Biochemist: The target is a bacterial glycosyl transferase: MKVKKYYRTQREVAAVINEIVDEYWVDNLTDEELEENIIMIYKNNQRKIIKNDDFTTILKQQCGKNRLTVVANIITN
The starting antibody Fv, numbered sequentially along each chain, is: VH: QVQLVQSGAEVKKPGASVKVSCKASGYTFTDYRMHWVRQAPGQGLEWMGYIRPDKGTTKYNEKFKGKATMTSDTSASTAYMELSSLRSDDTAVYYCAREYRRGGPGLDYWGQGTTVTVSS VL: DIVMTQSPSTLSASVGDRVTITCKASQSIGNMLAWYQQKPGKAPKLLISDATTLQSGVPSRFSGSGSGTEFTLTISSLQPDDFATYFCQQRFFNSYTFGQGTKLEIK

Structure prediction before any mutation:
Amino acid sequence: MKVKKYYRTQREVAAVINEIVDEYWVDNLTDEELEENIIMIYKNNQRKIIKNDDFTTILKQQCGKNRLTVVANIITN
Amino acid sequence: QVQLVQSGAEVKKPGASVKVSCKASGYTFTDYRMHWVRQAPGQGLEWMGYIRPDKGTTKYNEKFKGKATMTSDTSASTAYMELSSLRSDDTAVYYCAREYRRGGPGLDYWGQGTTVTVSS
Amino acid sequence: DIVMTQSPSTLSASVGDRVTITCKASQSIGNMLAWYQQKPGKAPKLLISDATTLQSGVPSRFSGSGSGTEFTLTISSLQPDDFATYFCQQRFFNSYTFGQGTKLEIK
Repeated sequence: MKVKKYYRTQREVAAVINEIVDEYWVDNLTDEELEENIIMIYKNNQRKIIKNDDFTTILKQQCGKNRLTVVANIITN
Repeated sequence: QVQLVQSGAEVKKPGASVKVSCKASGYTFTDYRMHWVRQAPGQGLEWMGYIRPDKGTTKYNEKFKGKATMTSDTSASTAYMELSSLRSDDTAVYYCAREYRRGGPGLDYWGQGTTVTVSS
Repeated sequence: DIVMTQSPSTLSASVGDRVTITCKASQSIGNMLAWYQQKPGKAPKLLISDATTLQSGVPSRFSGSGSGTEFTLTISSLQPDDFATYFCQQRFFNSYTFGQGTKLEIK
């Protein structure tokens, strides 16, 4: 799995978030690797992830509630 | 058909060690994590950790790091949990339980439990 | 750490009653919650996964609901076989915390 800092579209950001969280749930990533990757993606792609203090519509549709709950917990502390 | 059979009851003195086994049958052992859960007399369930048999990797509840060691033998379809430096408050029933590796319904099959009694 | 709090700790009910047991998480866990039944001297049995999914062989009088931080287990018409202790369990962040349990007793 290759994780970039920047992605062109919201669908690409959603896809990499899904891959990171799914790989974590099957024990291919540590707690620390999960957190580091999600924070890096969030910091470099904020407007694709957050709009009006909520996840963008594309992320809600593509990631699903469980994965975005993981992201929310990490990015809000 | 799916079955988890644990080793028999153990009586130990403080400071000793114990190794509990959990032999699996009726499914592909390496497709499932094996969890260990303890239940002290009259108490609730407490998650201790799991082993991933396909890679030999483990995740422990922080409370049991240094106390419990989880291993497996994939050729024998058997998981093990060793408890070290036993104390009287380690007296409990210890269960093994499986979980599908790719995110499953939960702990769907459990062993019968192994009673470990620690007394002087 | 995610703390799971069940209520009530003990519930007295009669055969035929509708009962609900509540489980509250200290933070959102999505739908990543399971319910177990345990009878004295026996291993727990998985009833419900992912908050609402009834396991094979579990009677349809059992149902689960909720998401986020509050979850319920409902038994629509209590049977003699249902008197047991019930545990919720979360598995958010590959962490597996049980609630303290709810003992369902005959009235």

Structural biologist: Every structure and shift in binding here comes from computation, not measurement.

Biochemist: True or false: changing light-chain phenylalanine 93 to leucine improves predicted binding.

Structural biologist: True, and this variant becomes the incumbent. In CDR-L3, Phe93 rests against target Tyr24, Leu34, Val70, Asn73 and Ile74. Leucine keeps only Tyr24 and Val70, along with its backbone hydrogen bond to Tyr24. Fewer contacts don't explain the gain, though a smaller hydrophobic side chain may fit more easily.

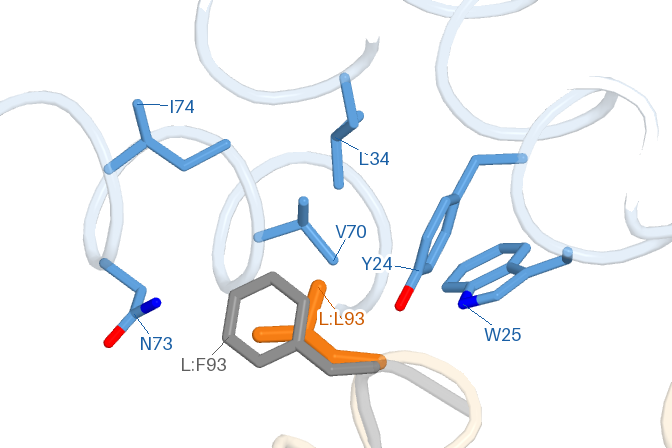
Light-chain phenylalanine 93 (gray) to leucine (orange), with target residues including Tyr24 and Val70 in blue. In every panel, a dashed line is a polar contact in that particular model; the description keeps to bonds found in a majority of the models.

Biochemist: Any binding penalty from heavy-chain arginine 102 to asparagine with light-chain glycine 30 to histidine?

Structural biologist: Yes, a large predicted penalty. Arg102 in CDR-H3 lies against target Val26, while Gly30 in CDR-L1 grazes target Asn66 and Thr69. The variant cannot be placed reliably, so contacts can't say which change hurts.

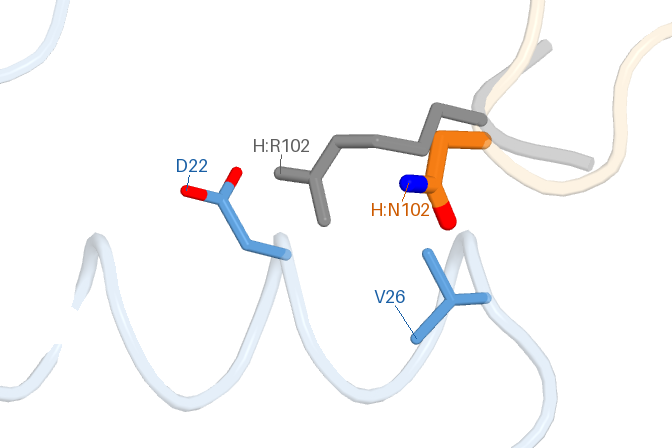
Heavy-chain arginine 102 to asparagine, overlaid on the incumbent's pose near target Asp22 and Val26.

Biochemist: Does heavy-chain lysine 55 to arginine, with light-chain leucine 93 to glycine, undermine the incumbent?

Structural biologist: Yes, predicted binding falls sharply. Lys55 in CDR-H2 hydrogen-bonds to target Asn28, and Leu93 covers target Tyr24 and Val70. Glycine would remove that packing and may loosen the loop, but no dependable pose confirms this.

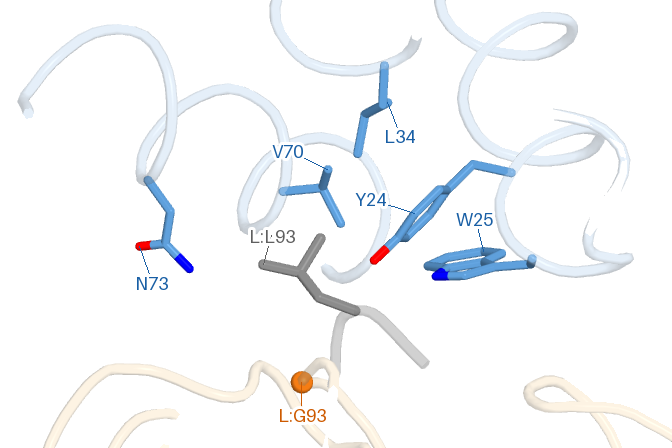
Light-chain leucine 93 to glycine, near target Tyr24 and Val70.

Biochemist: True or false: heavy-chain arginine 101 to isoleucine with light-chain phenylalanine 92 to threonine would outperform the incumbent.

Structural biologist: False, it is predicted to underperform badly. Arg101 in CDR-H3 only brushes target Trp25 and Val26, whereas Phe92 in CDR-L3 covers target Thr69, Val70 and Asn73. Threonine may be too small for that helical patch, though the pose is uncertain and neither change is isolated.

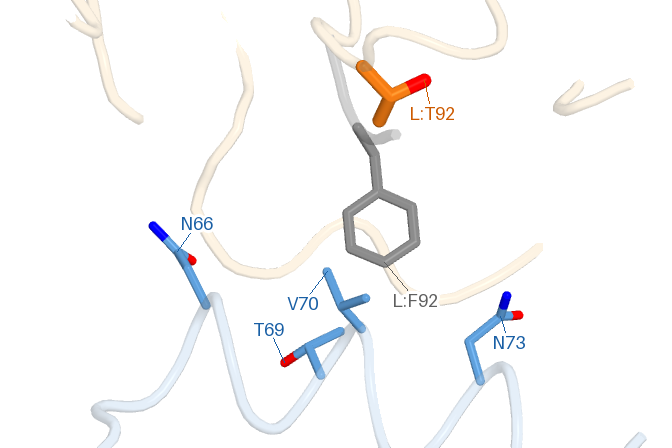
Light-chain phenylalanine 92 to threonine, overlaid on the incumbent's pose near target Thr69, Val70 and Asn73.

Biochemist: Any penalty from light-chain asparagine 31 to glutamate and phenylalanine 92 to tyrosine?

Structural biologist: None; it's a predicted bonus, and both carry forward. In CDR-L1, Glu31 trades a side-chain hydrogen bond to target Asn66 for packing and a salt bridge with target Lys65. Tyr92 keeps the ring's packing and hydrogen-bonds to target Asn73 and, through its backbone, Trp25. The light-chain Ser28 backbone also reaches target Asn73. Either change could be responsible.

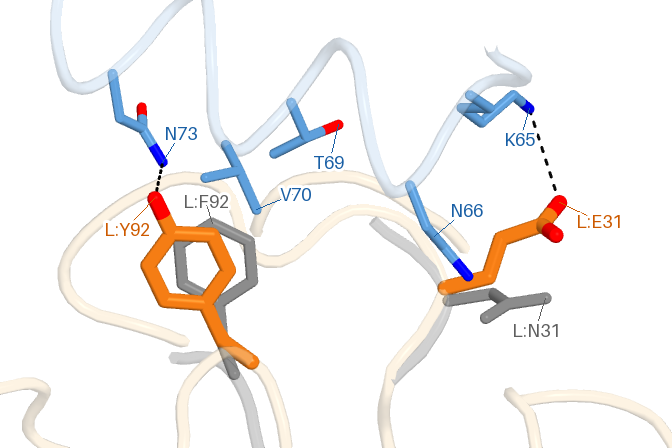
Light-chain asparagine 31 to glutamate and phenylalanine 92 to tyrosine, near target Lys65, Asn66 and Asn73.

Biochemist: Do light-chain tyrosine 92 to leucine and serine 95 to arginine undermine that?

Structural biologist: No, the model says they build on it, and both stay. Leu92 lets go of target Asn73 but holds Thr69, Val70 and Trp25. Ser95 in CDR-L3 has no steady partner, whereas arginine forms a salt bridge with target Asp31. Heavy-chain Arg52 also gains one with target Asp27, so charge pairing plausibly contributes.

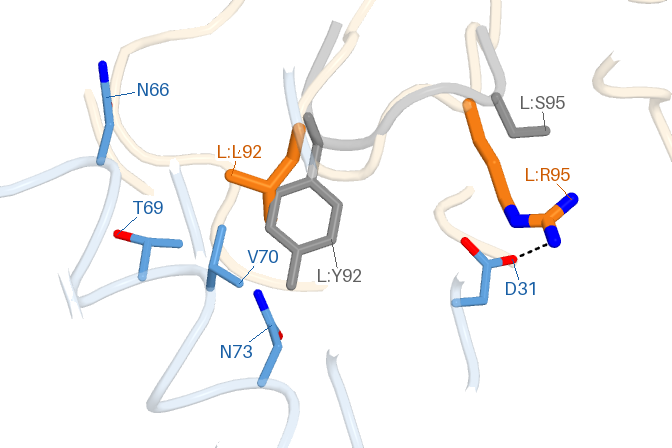
Light-chain tyrosine 92 to leucine and serine 95 to arginine, near target Asp31, Thr69 and Val70.

Biochemist: True or false: light-chain glycine 30 to proline with methionine 32 to aspartate would bind better.

Structural biologist: False, predicted binding is far worse. Gly30 skims the target, while Met32 in CDR-L1 nestles against target Trp25 and Asn66. Aspartate might bury a charge and proline might distort the loop, but there is no trustworthy pose to check.

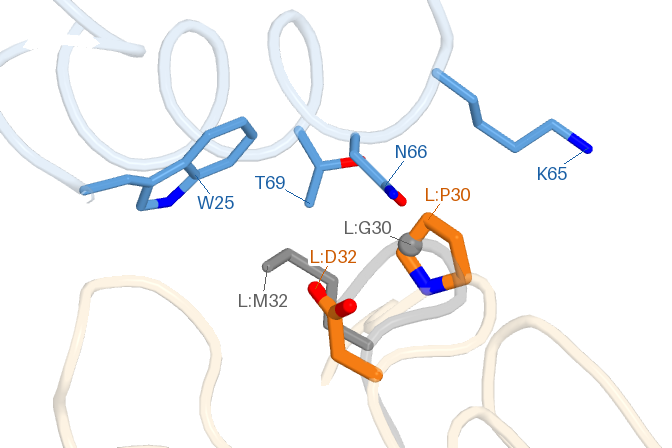
Light-chain glycine 30 to proline and methionine 32 to aspartate, near target Trp25 and Asn66.

Biochemist: Any penalty from heavy-chain arginine 33 to asparagine with light-chain serine 28 to leucine?

Structural biologist: None predicted, and no bonus either, so the incumbent stays. In CDR-H1, Asn33 loses arginine's salt bridge to target Asp27 and its hydrogen bond to the target Trp25 backbone. Leu28 in CDR-L1 still bonds to target Asn73, which needs only its backbone. The contacts don't show why losing Arg33 is tolerated.

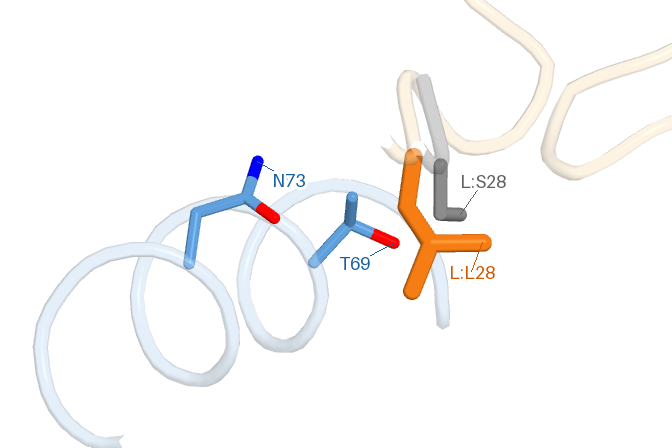
Light-chain serine 28 to leucine, near target Thr69 and Asn73.

Biochemist: Does heavy-chain arginine 52 to glutamate, with light-chain leucine 92 to phenylalanine, undermine the incumbent?

Structural biologist: Yes, modelled binding weakens. Arg52 in CDR-H2 pairs with target Asp27 and bonds to the Val26 backbone; glutamate puts a like charge beside that aspartate. Phe92 reaches target Asn73 but loses the backbone bond to Trp25. Repulsion is a likely cause, though not an isolated one.

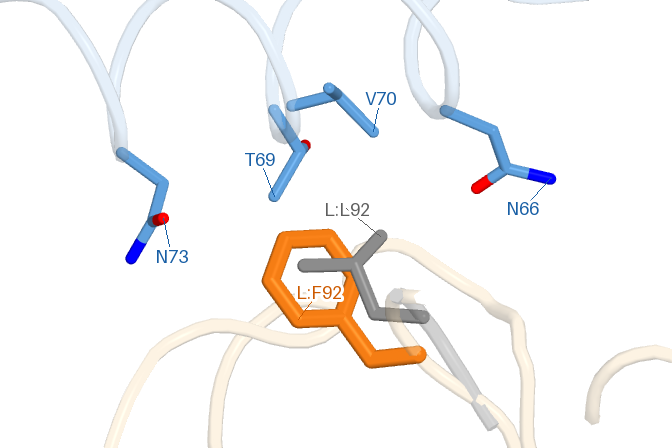
Light-chain leucine 92 to phenylalanine, near target Thr69, Val70 and Asn73.

Biochemist: True or false: light-chain glutamine 27 to leucine with glycine 30 to histidine would beat the incumbent.

Structural biologist: False, they tie in the prediction, and neither change is kept. Both CDR-L1 positions go from glancing contact to packing, Leu27 against target Asn73 and His30 against target Lys65 and Thr69. Light-chain Glu31 loses its salt bridge, perhaps offsetting that. Tolerance of His30 here casts suspicion on heavy-chain Asn102 in their earlier pairing, although the background differs.

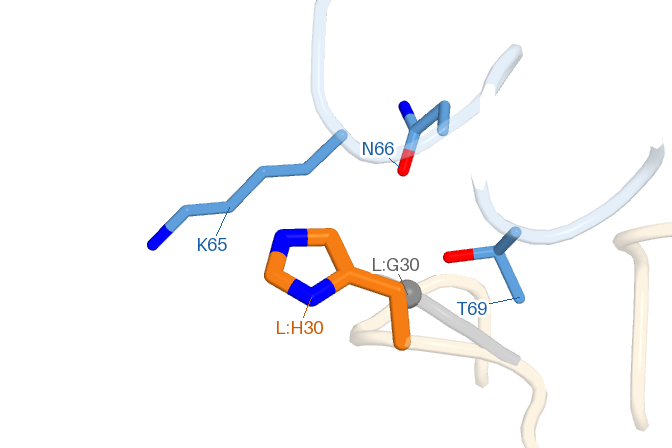
Light-chain glycine 30 to histidine, near target Lys65, Asn66 and Thr69.

Biochemist: Any penalty from heavy-chain tyrosine 50 to arginine and arginine 102 to methionine?

Structural biologist: Neither penalty nor bonus is expected, so the incumbent holds. In CDR-H2, Arg50 replaces tyrosine's hydrogen bond and packing at target Asp27 with a salt bridge, but heavy-chain Arg52 loses its own. One arginine may simply substitute for the other. Met102 retains only a faint touch on target Val26.

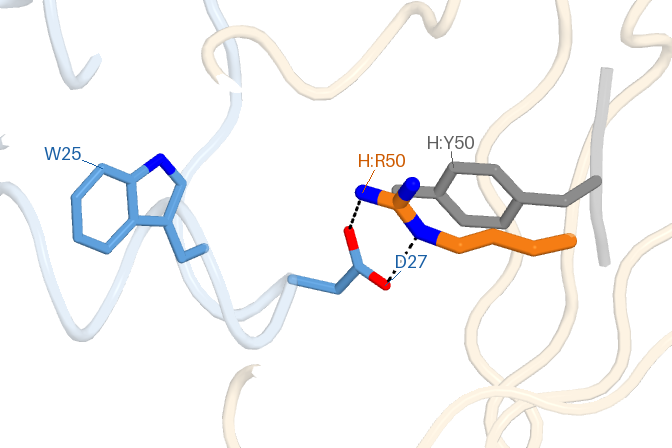
Heavy-chain tyrosine 50 to arginine, near target Trp25 and Asp27.

Biochemist: Does light-chain glutamate 31 to serine undermine what the incumbent does well?

Structural biologist: No, predicted binding improves, making this the new incumbent. Ser31 gives up packing and the salt bridge with target Lys65, keeps its backbone bond to target Asn66, and restores the side-chain bond that asparagine makes there. A short polar group may suit this spot better than a long charged one that is costly to immobilize and desolvate.

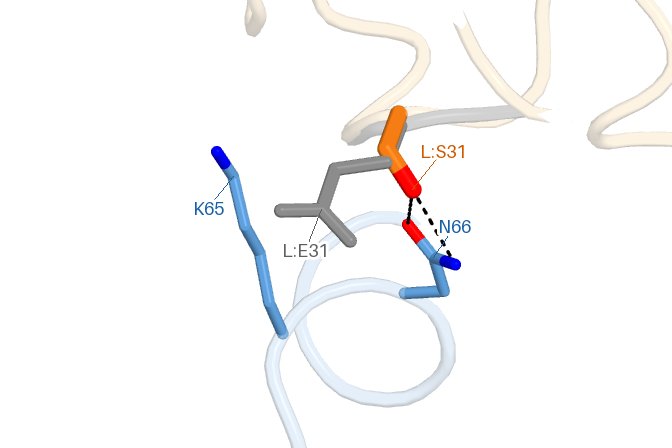
Light-chain glutamate 31 to serine, near target Lys65 and Asn66.

Biochemist: True or false: heavy-chain arginine 52 to tyrosine with light-chain leucine 92 to isoleucine would do better.

Structural biologist: False, it's a computed tie, and the incumbent remains. Tyr52 loses arginine's bonds and hardly meets target Asp27. Ile92 preserves leucine's contacts and adds target Asn66. Unless isoleucine is compensating, the Arg52 salt bridge looks dispensable.

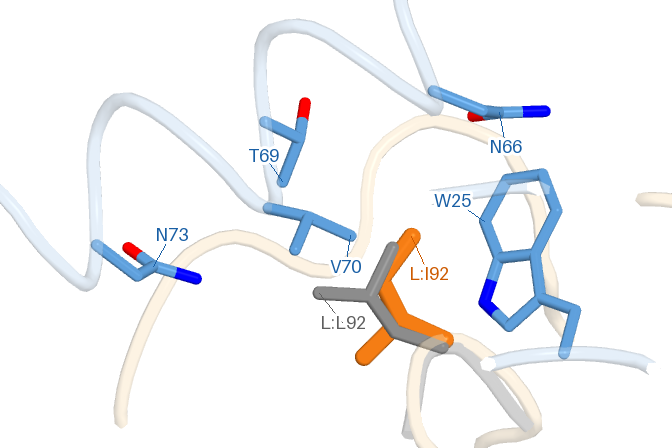
Light-chain leucine 92 to isoleucine, near target Asn66, Thr69 and Val70.

Biochemist: Any penalty from light-chain leucine 92 to lysine and arginine 95 to threonine?

Structural biologist: Yes, a steep one is predicted. Lys92 keeps leucine's contacts and adds target Asn73, but brings a charge near the hydrophobic target Val70. Thr95 loses arginine's hold on target Asp31, and heavy-chain Arg52 disengages from target Asp27. The lost pairings and the new charge could both matter.

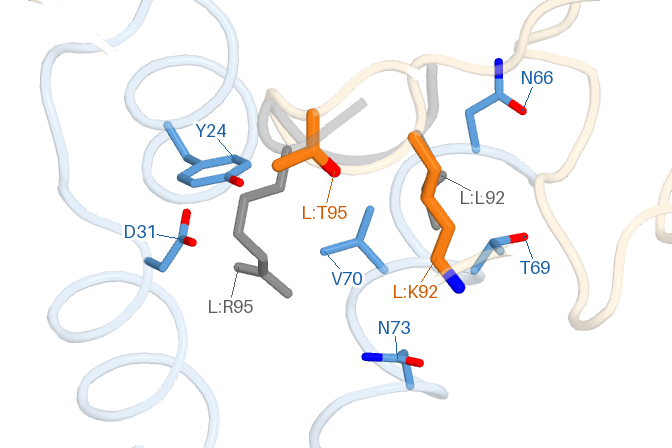
Light-chain leucine 92 to lysine and arginine 95 to threonine, near target Asp31, Val70 and Asn73.

Biochemist: Do light-chain glutamine 27 to tyrosine and leucine 92 to tyrosine undermine the incumbent?

Structural biologist: Yes, severely, in the prediction. Tyr27, like glutamine, only grazes target Asn73. Tyr92 gains a hydrogen bond there but loses the backbone bond to target Trp25, and heavy-chain Arg52 loses its salt bridge. Since Tyr92 also appears in an earlier improvement, the contacts don't readily explain so large a drop.

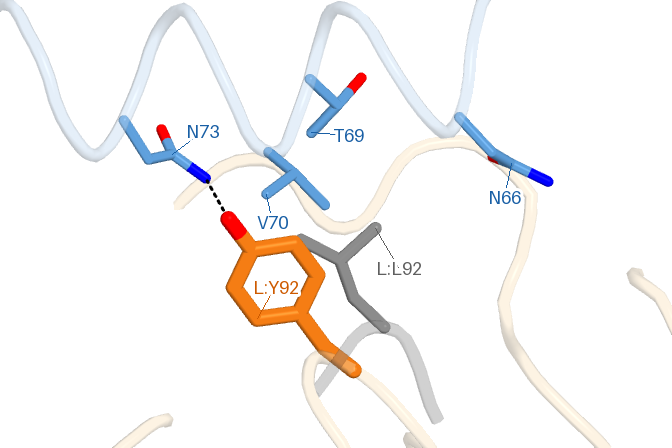
Light-chain leucine 92 to tyrosine, near target Thr69, Val70 and Asn73.

Biochemist: True or false: heavy-chain lysine 55 to threonine with light-chain asparagine 94 to valine would outperform the incumbent.

Structural biologist: False, it is expected to underperform. Thr55 drops lysine's hydrogen bond to target Asn28. In CDR-L3, Val94 adds packing against target Trp25, but its side chain cannot make asparagine's hydrogen bond to the target Tyr24 backbone. Light-chain Leu93 also slips off target Val70. Any of these losses may contribute.

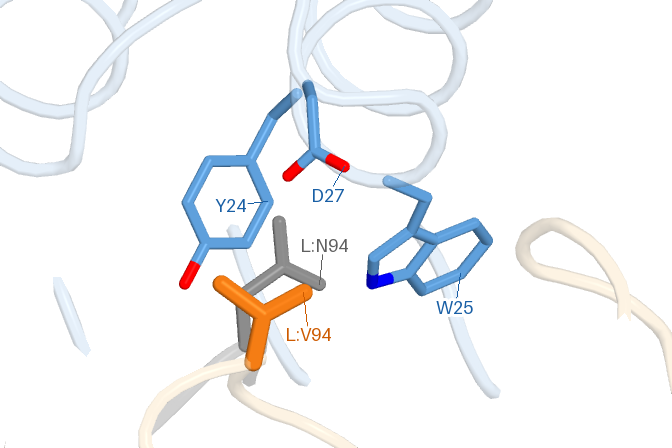
Light-chain asparagine 94 to valine, near target Tyr24, Trp25 and Asp27.

Biochemist: Which design comes out best overall?

Structural biologist: The one with light-chain Ser31, Leu92, Leu93 and Arg95 and an unchanged heavy chain, predicted to bind far better than the start: VH: QVQLVQSGAEVKKPGASVKVSCKASGYTFTDYRMHWVRQAPGQGLEWMGYIRPDKGTTKYNEKFKGKATMTSDTSASTAYMELSSLRSDDTAVYYCAREYRRGGPGLDYWGQGTTVTVSS VL: DIVMTQSPSTLSASVGDRVTITCKASQSIGSMLAWYQQKPGKAPKLLISDATTLQSGVPSRFSGSGSGTEFTLTISSLQPDDFATYFCQQRLLNRYTFGQGTKLEIK

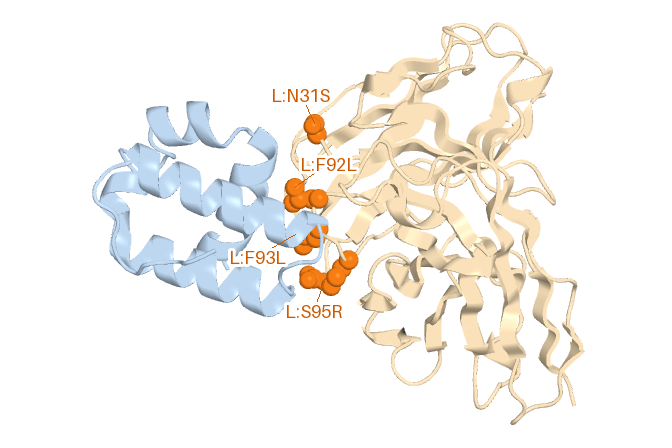
The final complex, with the target pale blue, the binder pale orange and side chains that differ from the start as orange spheres.

Biochemist: What does this target want from a binder?

Structural biologist: The predictions favor medium aliphatic side chains at light-chain 92 and 93, over the target's helical patch at Thr69 and Val70. Around them, they favor a small polar residue at light-chain 31 for target Asn66 and arginine at light-chain 95 for target Asp31. Only Leu93 and Ser31 show their benefit as single changes.

Paired changes suggest keeping light-chain Met32 against target Trp25, light-chain Asn94 at target Tyr24, and heavy-chain Lys55 at target Asn28. Heavy-chain Arg33, Tyr50 and Arg52 surround Asp27 in a target loop, though each is replaced in some variant without predicted loss.

The predictions disfavor variants with an acid at heavy-chain 52 or light-chain 32, glycine at light-chain 93, or threonine or lysine at light-chain 92, though each of these comes with a second change that may share the blame.